The target is the Microcin J25-processing protein McjB C-terminal domain-containing protein from Alphaproteobacteria.

Target sequence: MLFAVATTARTFLIPHWSRWHQAWGAPPPTVAAQWTCVRSSMFLMKALHRCGIEAKLQSGQPPKQAPGTVSEDCGLFTADGWMGHAWVEANGFVIDITADQFGHPPVIVAPISDPTYRPARHEANRLTPTRNGMVAVQEIWHFWCSYVDLHCPQMAGNLGMPEG

Starting minibinder sequence: MKKKLSKKEVDEMLNALDMLEERFSMLVASYDKNDPDDKKYAKSLEKEFNKLEKKYSKKIADFEEEEKFLKKRKRIKKLLEKLK

Here is the predicted structure of the unmutated complex.
Amino acid sequence: MLFAVATTARTFLIPHWSRWHQAWGAPPPTVAAQWTCVRSSMFLMKALHRCGIEAKLQSGQPPKQAPGTVSEDCGLFTADGWMGHAWVEANGFVIDITADQFGHPPVIVAPISDPTYRPARHEANRLTPTRNGMVAVQEIWHFWCSYVDLHCPQMAGNLGMPEG
Amino acid sequence: MKKKLSKKEVDEMLNALDMLEERFSMLVASYDKNDPDDKKYAKSLEKEFNKLEKKYSKKIADFEEEEKFLKKRKRIKKLLEKLK
């Protein structure tokens, strides 16, 4: 279930990533997921909630070294060391649909104990969703529900029953 | 030569700074100085920030919102330094 939802969400998000990059005035990146980890993780969390799966947003951004600061190794461990990143945690797993910007697989489902992922211990080192990011996710949500109803009927909220 | 900004113009300025801060923050989070996509985006954001600064810095003086402008500008400057 986790891998299927993550894969479907990533496929759905690809054209929306392009629209977000355009709205940002960003150059088209070589890796389509680039710069989207917080928005994509919020979206995936919402998609998992719709399937009745409790999920939370997780993140870490290593602080930039400066005189008198204490560094924190957090985020995603890459070939270039710890990098700022956001992902989803659900059912004892890490689920990540945007790690390929760092050369990792495009969809990852790994135990929460995976040493490649380390949540920030200090709140100041978390990547907090912005209002604009939350609005952007909300703006595409009804397209997701239609997409799932058409292409993935087993995910179409059959897990939740209407009340009354 | 300072003209007073309208309330609408002040609100537009503050919103543009908030949106710019979001874009800087997401770039900084995973910035790789060896990635040409990151470098090109950083240059684009810096250009946009310089344009906003030029447009508003002389006009916002003596407004009650000047403190908000200076605070948001300071935060964006800190983010820009992380891209160097």

Every structure and outcome here is a computed prediction, and nothing rests on measurement.

Round 1. Would Y41R be a step backward for this binder?

Prediction: Yes, modelled binding worsens sharply. Y41, on the binder's second helix, lies against target A26, P27 and W35, and with arginine there the binder cannot be placed reliably. A flexible, charged side chain is probably a poor substitute for a ring on this nonpolar patch. The starting design remains the incumbent, the best so far.

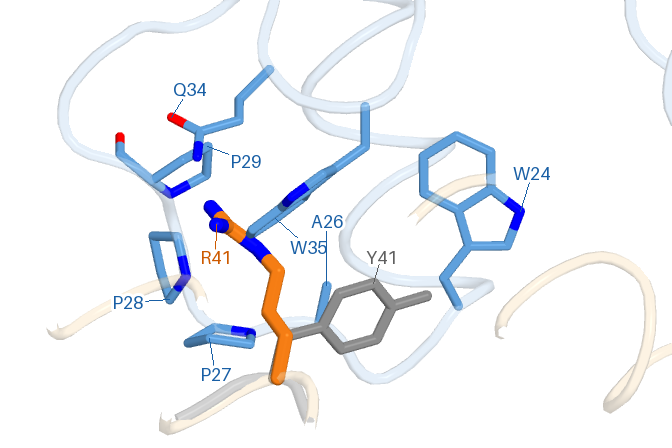
Y41R laid onto the earlier pose, with the old side chain in gray, the new in orange, and target residues including A26, P27 and W35 in blue. Here and below, any dashes link polar atoms that lie close in one sampled model; the text counts only contacts that most of the models share.

Round 2. Would M26A disrupt binding to the target?

Prediction: Yes, predicted binding is badly disrupted, and the change is dropped. M26, on the binder's first helix, touches target V38. Trimming it to a methyl group leaves no dependable model of the complex, which suggests that the starting design relies on methionine's reach.

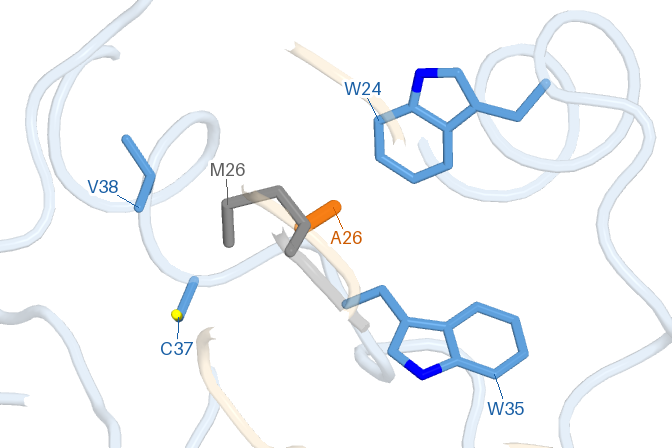
M26A beside target W24, W35 and V38.

Round 3. D18Y: keep or toss, binding-wise?

Prediction: Toss; computed binding is far worse. D18, on the binder's first helix, has no consistent contact with the target, yet with tyrosine there no convincing bound arrangement emerges. The contacts do not explain the loss.

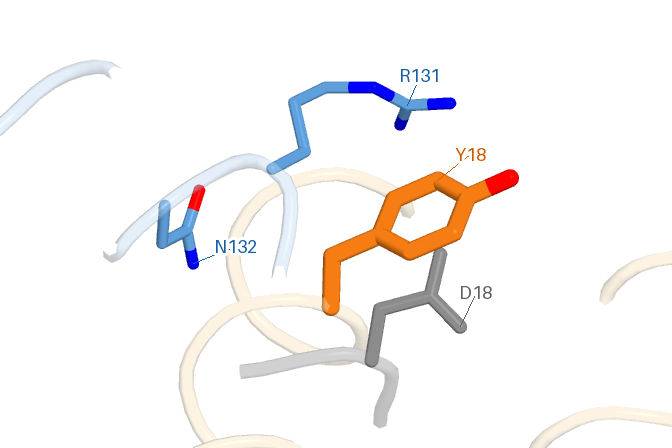
D18Y near target R131 and N132.

Round 4. Do E22D, D37A and Y41W together leave binding intact?

Prediction: Yes, and they greatly improve predicted binding, making this the new incumbent. The binder's W41 keeps tyrosine's contacts with target A26, P27 and W35, and its larger ring also reaches target W24. On the first helix, the shorter D22 retains the salt bridge to target R39 and the hydrogen bond to T130, while its packing shifts from T130 to N132. On the second, A37 gives up hydrogen bonding to target T30 but still rests against P29 and W35.

Elsewhere, binder M26 moves from target V38 to W24, binder V28 gains a backbone hydrogen bond to target Q61, and binder S30 replaces A29 in bonding to the backbone of target G84. Fuller coverage of the nonpolar patch is a plausible reason for the gain, though no single change can be credited.

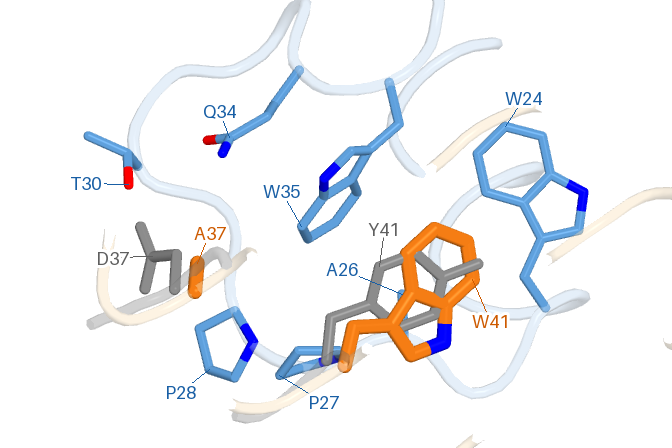
D37A and Y41W among target W24, A26, P27, T30 and W35.

Round 5. How should the variant with R23D, D38E and E81Y rank against the incumbent in binding the target?

Prediction: Far below it in modelled binding, so the incumbent stays. Binder position 23, on the first helix, still touches target W24, but with its charge reversed. On the second helix, the longer E38 keeps the hydrogen bond to target W35 and loses the one to Q34. On the third, Y81 only grazes target K64 and A66, where E81 makes a backbone hydrogen bond to K64. Binder D35 also loses its bond to target T30. A frayed polar network may be responsible, but the changes are not separated.

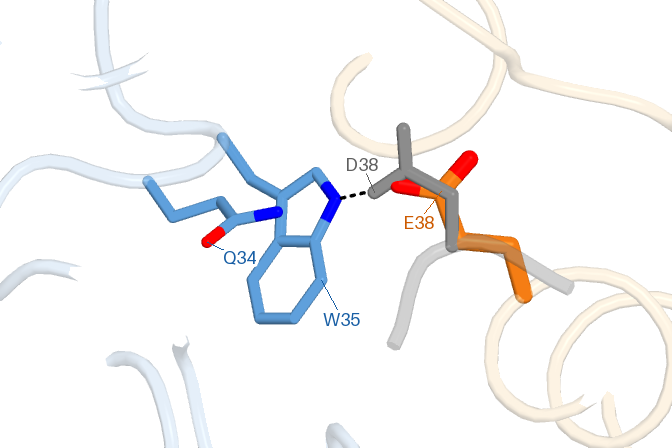
D38E with target Q34 and W35.

Round 6. Do R23Q, W41Y and K84E leave the binder's affinity intact?

Prediction: No, expected affinity drops steeply, and all three are discarded. In the incumbent, R23 and W41 both touch target W24, and the terminal K84 makes a backbone hydrogen bond to target K64. The variant has no trustworthy pose to inspect. Poorer packing around target W24 is one possible cause.

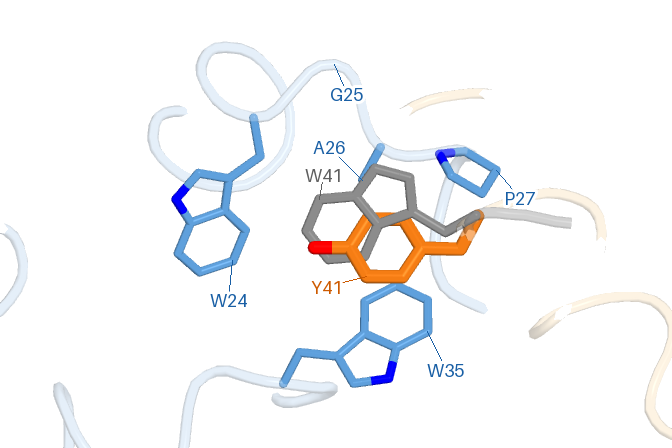
W41Y beside target W24, A26, P27 and W35.

Round 7. Would R23L, V28I and K84R be a step backward for this binder?

Prediction: No, more like standing still in predicted binding, and the incumbent is retained. Binder L23 leans on target W24 as arginine does, so a positive charge seems unnecessary there. Binder I28 and R84 preserve the hydrogen bonds to target Q61 and K64, respectively. These run through the backbone, which may be why similar side chains can be exchanged.

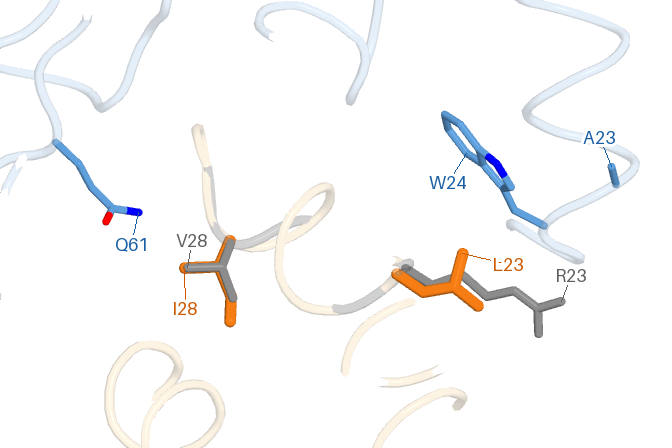
R23L and V28I with target A23, W24 and Q61.

Round 8. Would M26A, made in the present incumbent, disrupt binding to the target?

Prediction: No, it enhances computed binding, and the variant becomes the incumbent. Here the binder's M26 touches target W24 and R39. Alanine keeps the W24 contact, and binder D22 gains a hydrogen bond to that same tryptophan, while binder A37 loses touch with target P29.

The same change is very damaging in round 2. After the changes of round 4, methionine no longer reaches target V38, and removing its bulk may let the binder settle better around W24. The value of a side chain depends on the design around it.

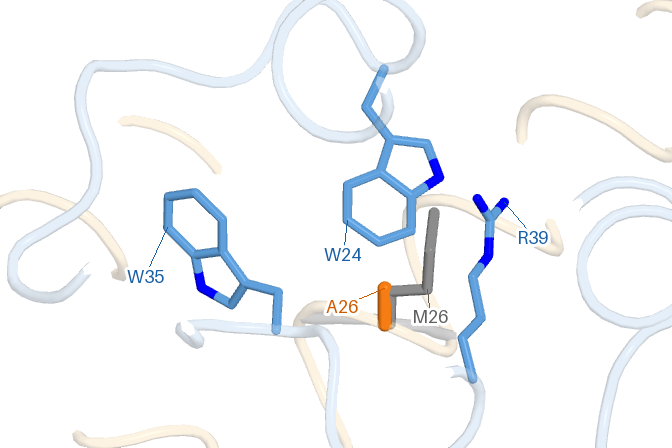
M26A with target W24, W35 and R39.

Round 9. S30W: keep or toss, binding-wise?

Prediction: Toss; modelled binding is much worse. S30, in the loop after the binder's first helix, hydrogen-bonds to the backbone of target G84 and touches F102. Tryptophan lies against target M83 and F102 but forfeits that bond, and binder V28 and K82 lose their hydrogen bonds to target Q61. The large ring probably shifts the binder away from its polar partners.

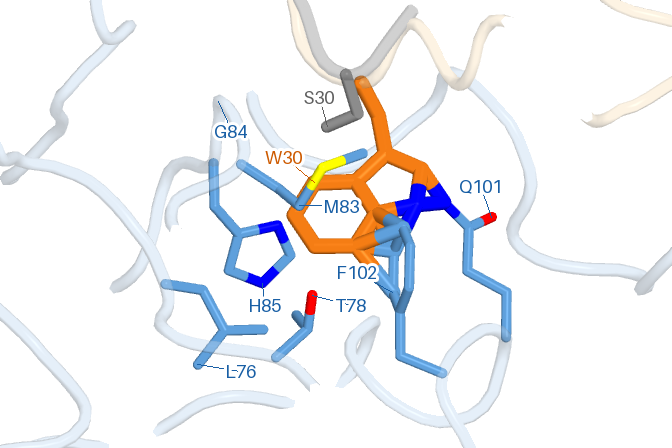
S30W among target M83, G84, Q101 and F102.

Round 10. Do D18Y, S30G and A37S leave binding intact?

Prediction: No, they impair predicted binding and are not kept. Binder Y18 rests on target R131, whereas aspartate only brushes N132. Binder S37 stays against target W35 and adds a hydrogen bond to the backbone of P28. Binder G30, however, loses serine's bond to target G84 and scarcely reaches F102. That loss, or a floppier loop, may outweigh the new contacts, though glycine is not tested alone.

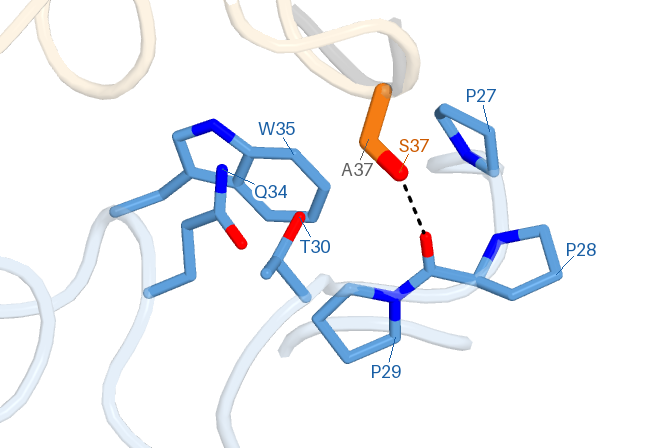
A37S near target P28, P29 and W35.

Round 11. How should the S30K variant rank against the incumbent in binding the target?

Prediction: Below it in computed binding, so serine stays. The binder's lysine stretches along target W35, Q101 and F102 without bonding to G84. Tryptophan, glycine and lysine all lack this hydrogen bond, which suggests that serine's small hydroxyl group is worth more here than extra packing.

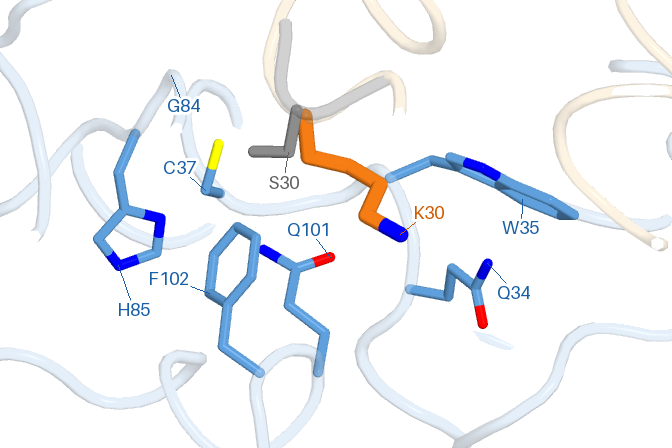
S30K with target W35, G84, Q101 and F102.

Round 12. Do E21S, A26L and W41L leave the binder's affinity intact?

Prediction: No, predicted affinity falls a long way, and the incumbent stands. Before the changes, binder E21 just skims target T130, binder A26 meets target W24, and binder W41 spans the patch between target W24 and W35. Afterward, the binder's placement is uncertain. Losing the broad, flat ring at 41 and adding bulk at 26 could both contribute.

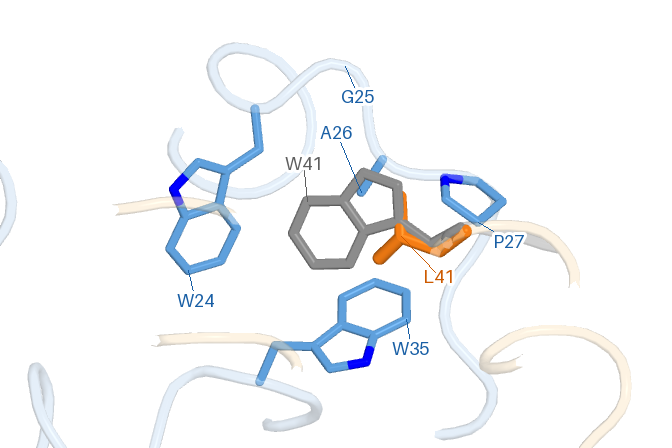
W41L laid onto the earlier pose beside target W24, A26, P27 and W35.

Round 13. Would D32K be a step backward for this binder?

Prediction: No, modelled binding more or less stands still, and the change is not adopted. D32, in the binder's loop, sits near the similarly charged target D80. Lysine removes that pairing, hydrogen-bonds to target Q101 and touches F102, while binder A37 regains target P29. These contacts look favorable and do not explain the lack of benefit.

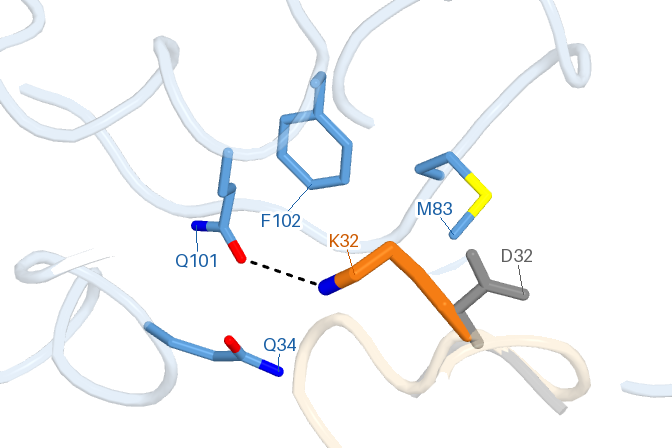
D32K near target M83, Q101 and F102.

Round 14. Would A26R, A29Y and K40Y disrupt binding to the target?

Prediction: Yes, computed binding is severely disrupted, and the set is dropped. The incumbent's A26, A29 and K40 rest against target W24, L127 and P27, respectively. The variant yields no reliable complex. Large side chains in place of both alanines may crowd the first helix off the target, although K40Y could share the blame.

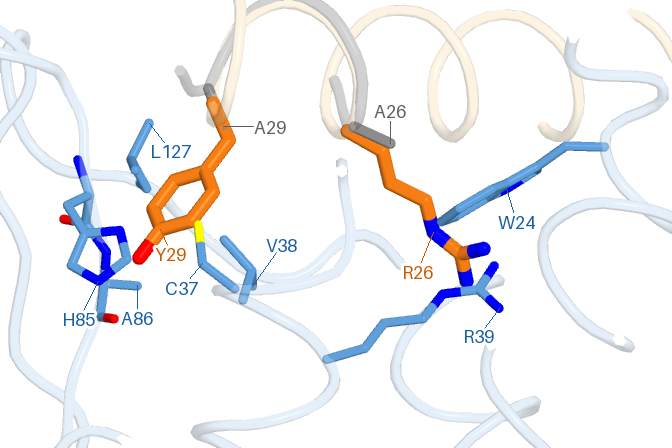
A29Y and A26R laid onto the earlier pose among target W24, R39, H85 and L127.

Round 15. A26N: keep or toss, binding-wise?

Prediction: Either, as expected binding is about the same; the incumbent keeps alanine. Binder N26 touches target W35 as well as W24, while binder D22 loses its hydrogen bond to W24. The gain and loss may cancel, and a modest polar side chain appears to fit.

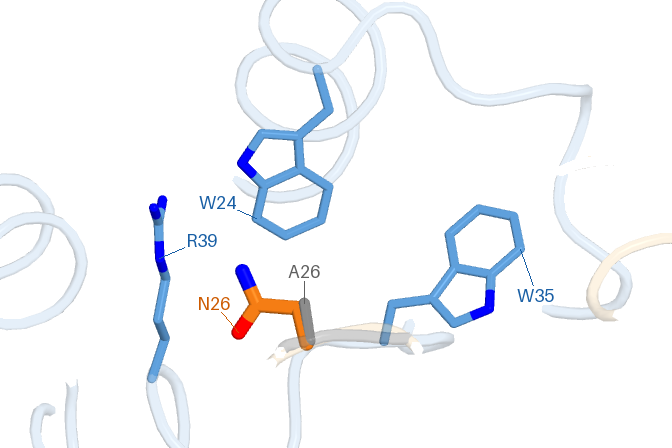
A26N beside target W24, W35 and R39.

Round 16. Does A37L leave binding intact?

Prediction: Yes, predicted binding is essentially untouched, and alanine is retained. The binder's leucine trades contact with target W35 for P27 and P29. Meanwhile, binder D35 loses its hydrogen bonds to target T30 and Q34, and binder D38 loses its bond to Q34. Nonpolar contact with the proline rings may make up for those losses.

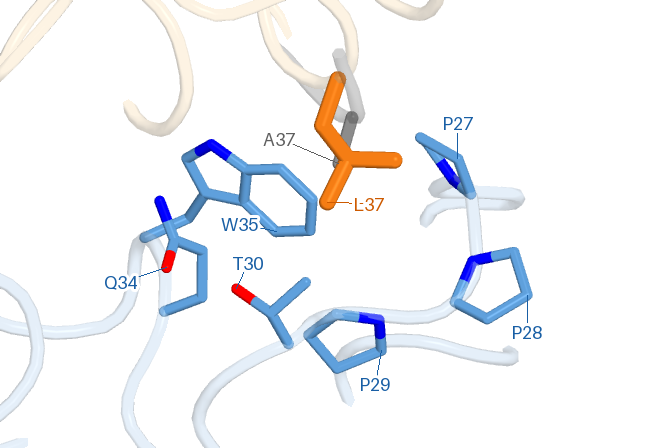
A37L among target P27, P29, T30, Q34 and W35.

Round 17. How should the D38N variant rank against the incumbent in binding the target?

Prediction: Level with it in modelled binding, so the incumbent is unchanged. Binder N38 hydrogen-bonds to target Q34 and W35 just as aspartate does, and binder A29 adds a backbone bond to target Q61. Length and hydrogen bonding seem to matter more than charge at position 38.

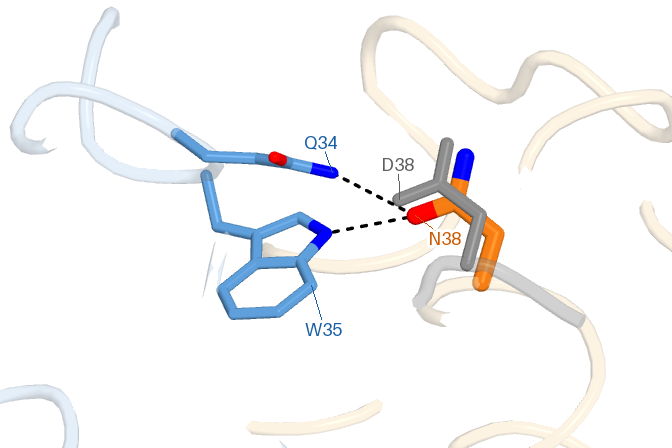
D38N with target Q34 and W35.

Round 18. Do D22E, A26L and W41Y leave the binder's affinity intact?

Prediction: No, computed affinity drops sharply, and the changes are rejected. Binder E22 keeps the salt bridge to target R39 but loses the hydrogen bonds to W24 and T130. Binder Y41 no longer reaches target W24, and binder L26 spreads across target W24, W35 and V38.

Binder A29 again replaces S30 as the partner of target G84, and binder V28 and K82 lose their bonds to target Q61. The interface resembles the starting one, suggesting that positions 22, 26 and 41 jointly set how the binder sits.

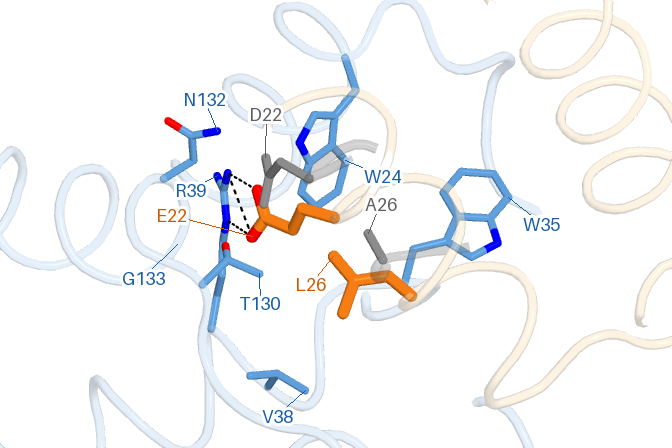
D22E and A26L with target W24, V38, R39 and T130.

The best design overall is the incumbent from round 8, carrying E22D, M26A, D37A and Y41W. It is predicted to bind far better than the start, and its interface is modelled with confidence.

Final sequence: MKKKLSKKEVDEMLNALDMLEDRFSALVASYDKNDPADKKWAKSLEKEFNKLEKKYSKKIADFEEEEKFLKKRKRIKKLLEKLK

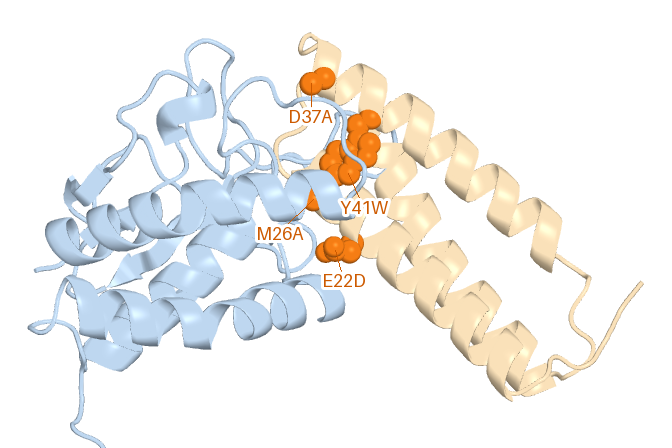
The whole final complex, with the target in pale blue, the binder in pale orange and the side chains that differ from the start as orange spheres.

What does this target want from a binder?

The predictions favor a broad aromatic ring at binder position 41, where tryptophan covers target W24, A26, P27 and W35. They pair it with aspartate at 22, a short acid that meets target R39, T130 and W24, and alanine at 37, although these three are only introduced together. With them in place, position 26 does best with alanine and tolerates asparagine. Position 30 favors serine, apparently for its bond to the backbone of target G84, and 38 suits aspartate or asparagine facing target Q34 and W35. Leucine at binder position 23 or 37 and lysine at 32 are tolerated without a clear gain.

The predictions argue against arginine at 41, tyrosine at 18, and replacing the binder's S30. Bulky residues at 26 and 29, and leucine or tyrosine in place of W41, also look risky in the improved design, though that evidence comes only from combined changes.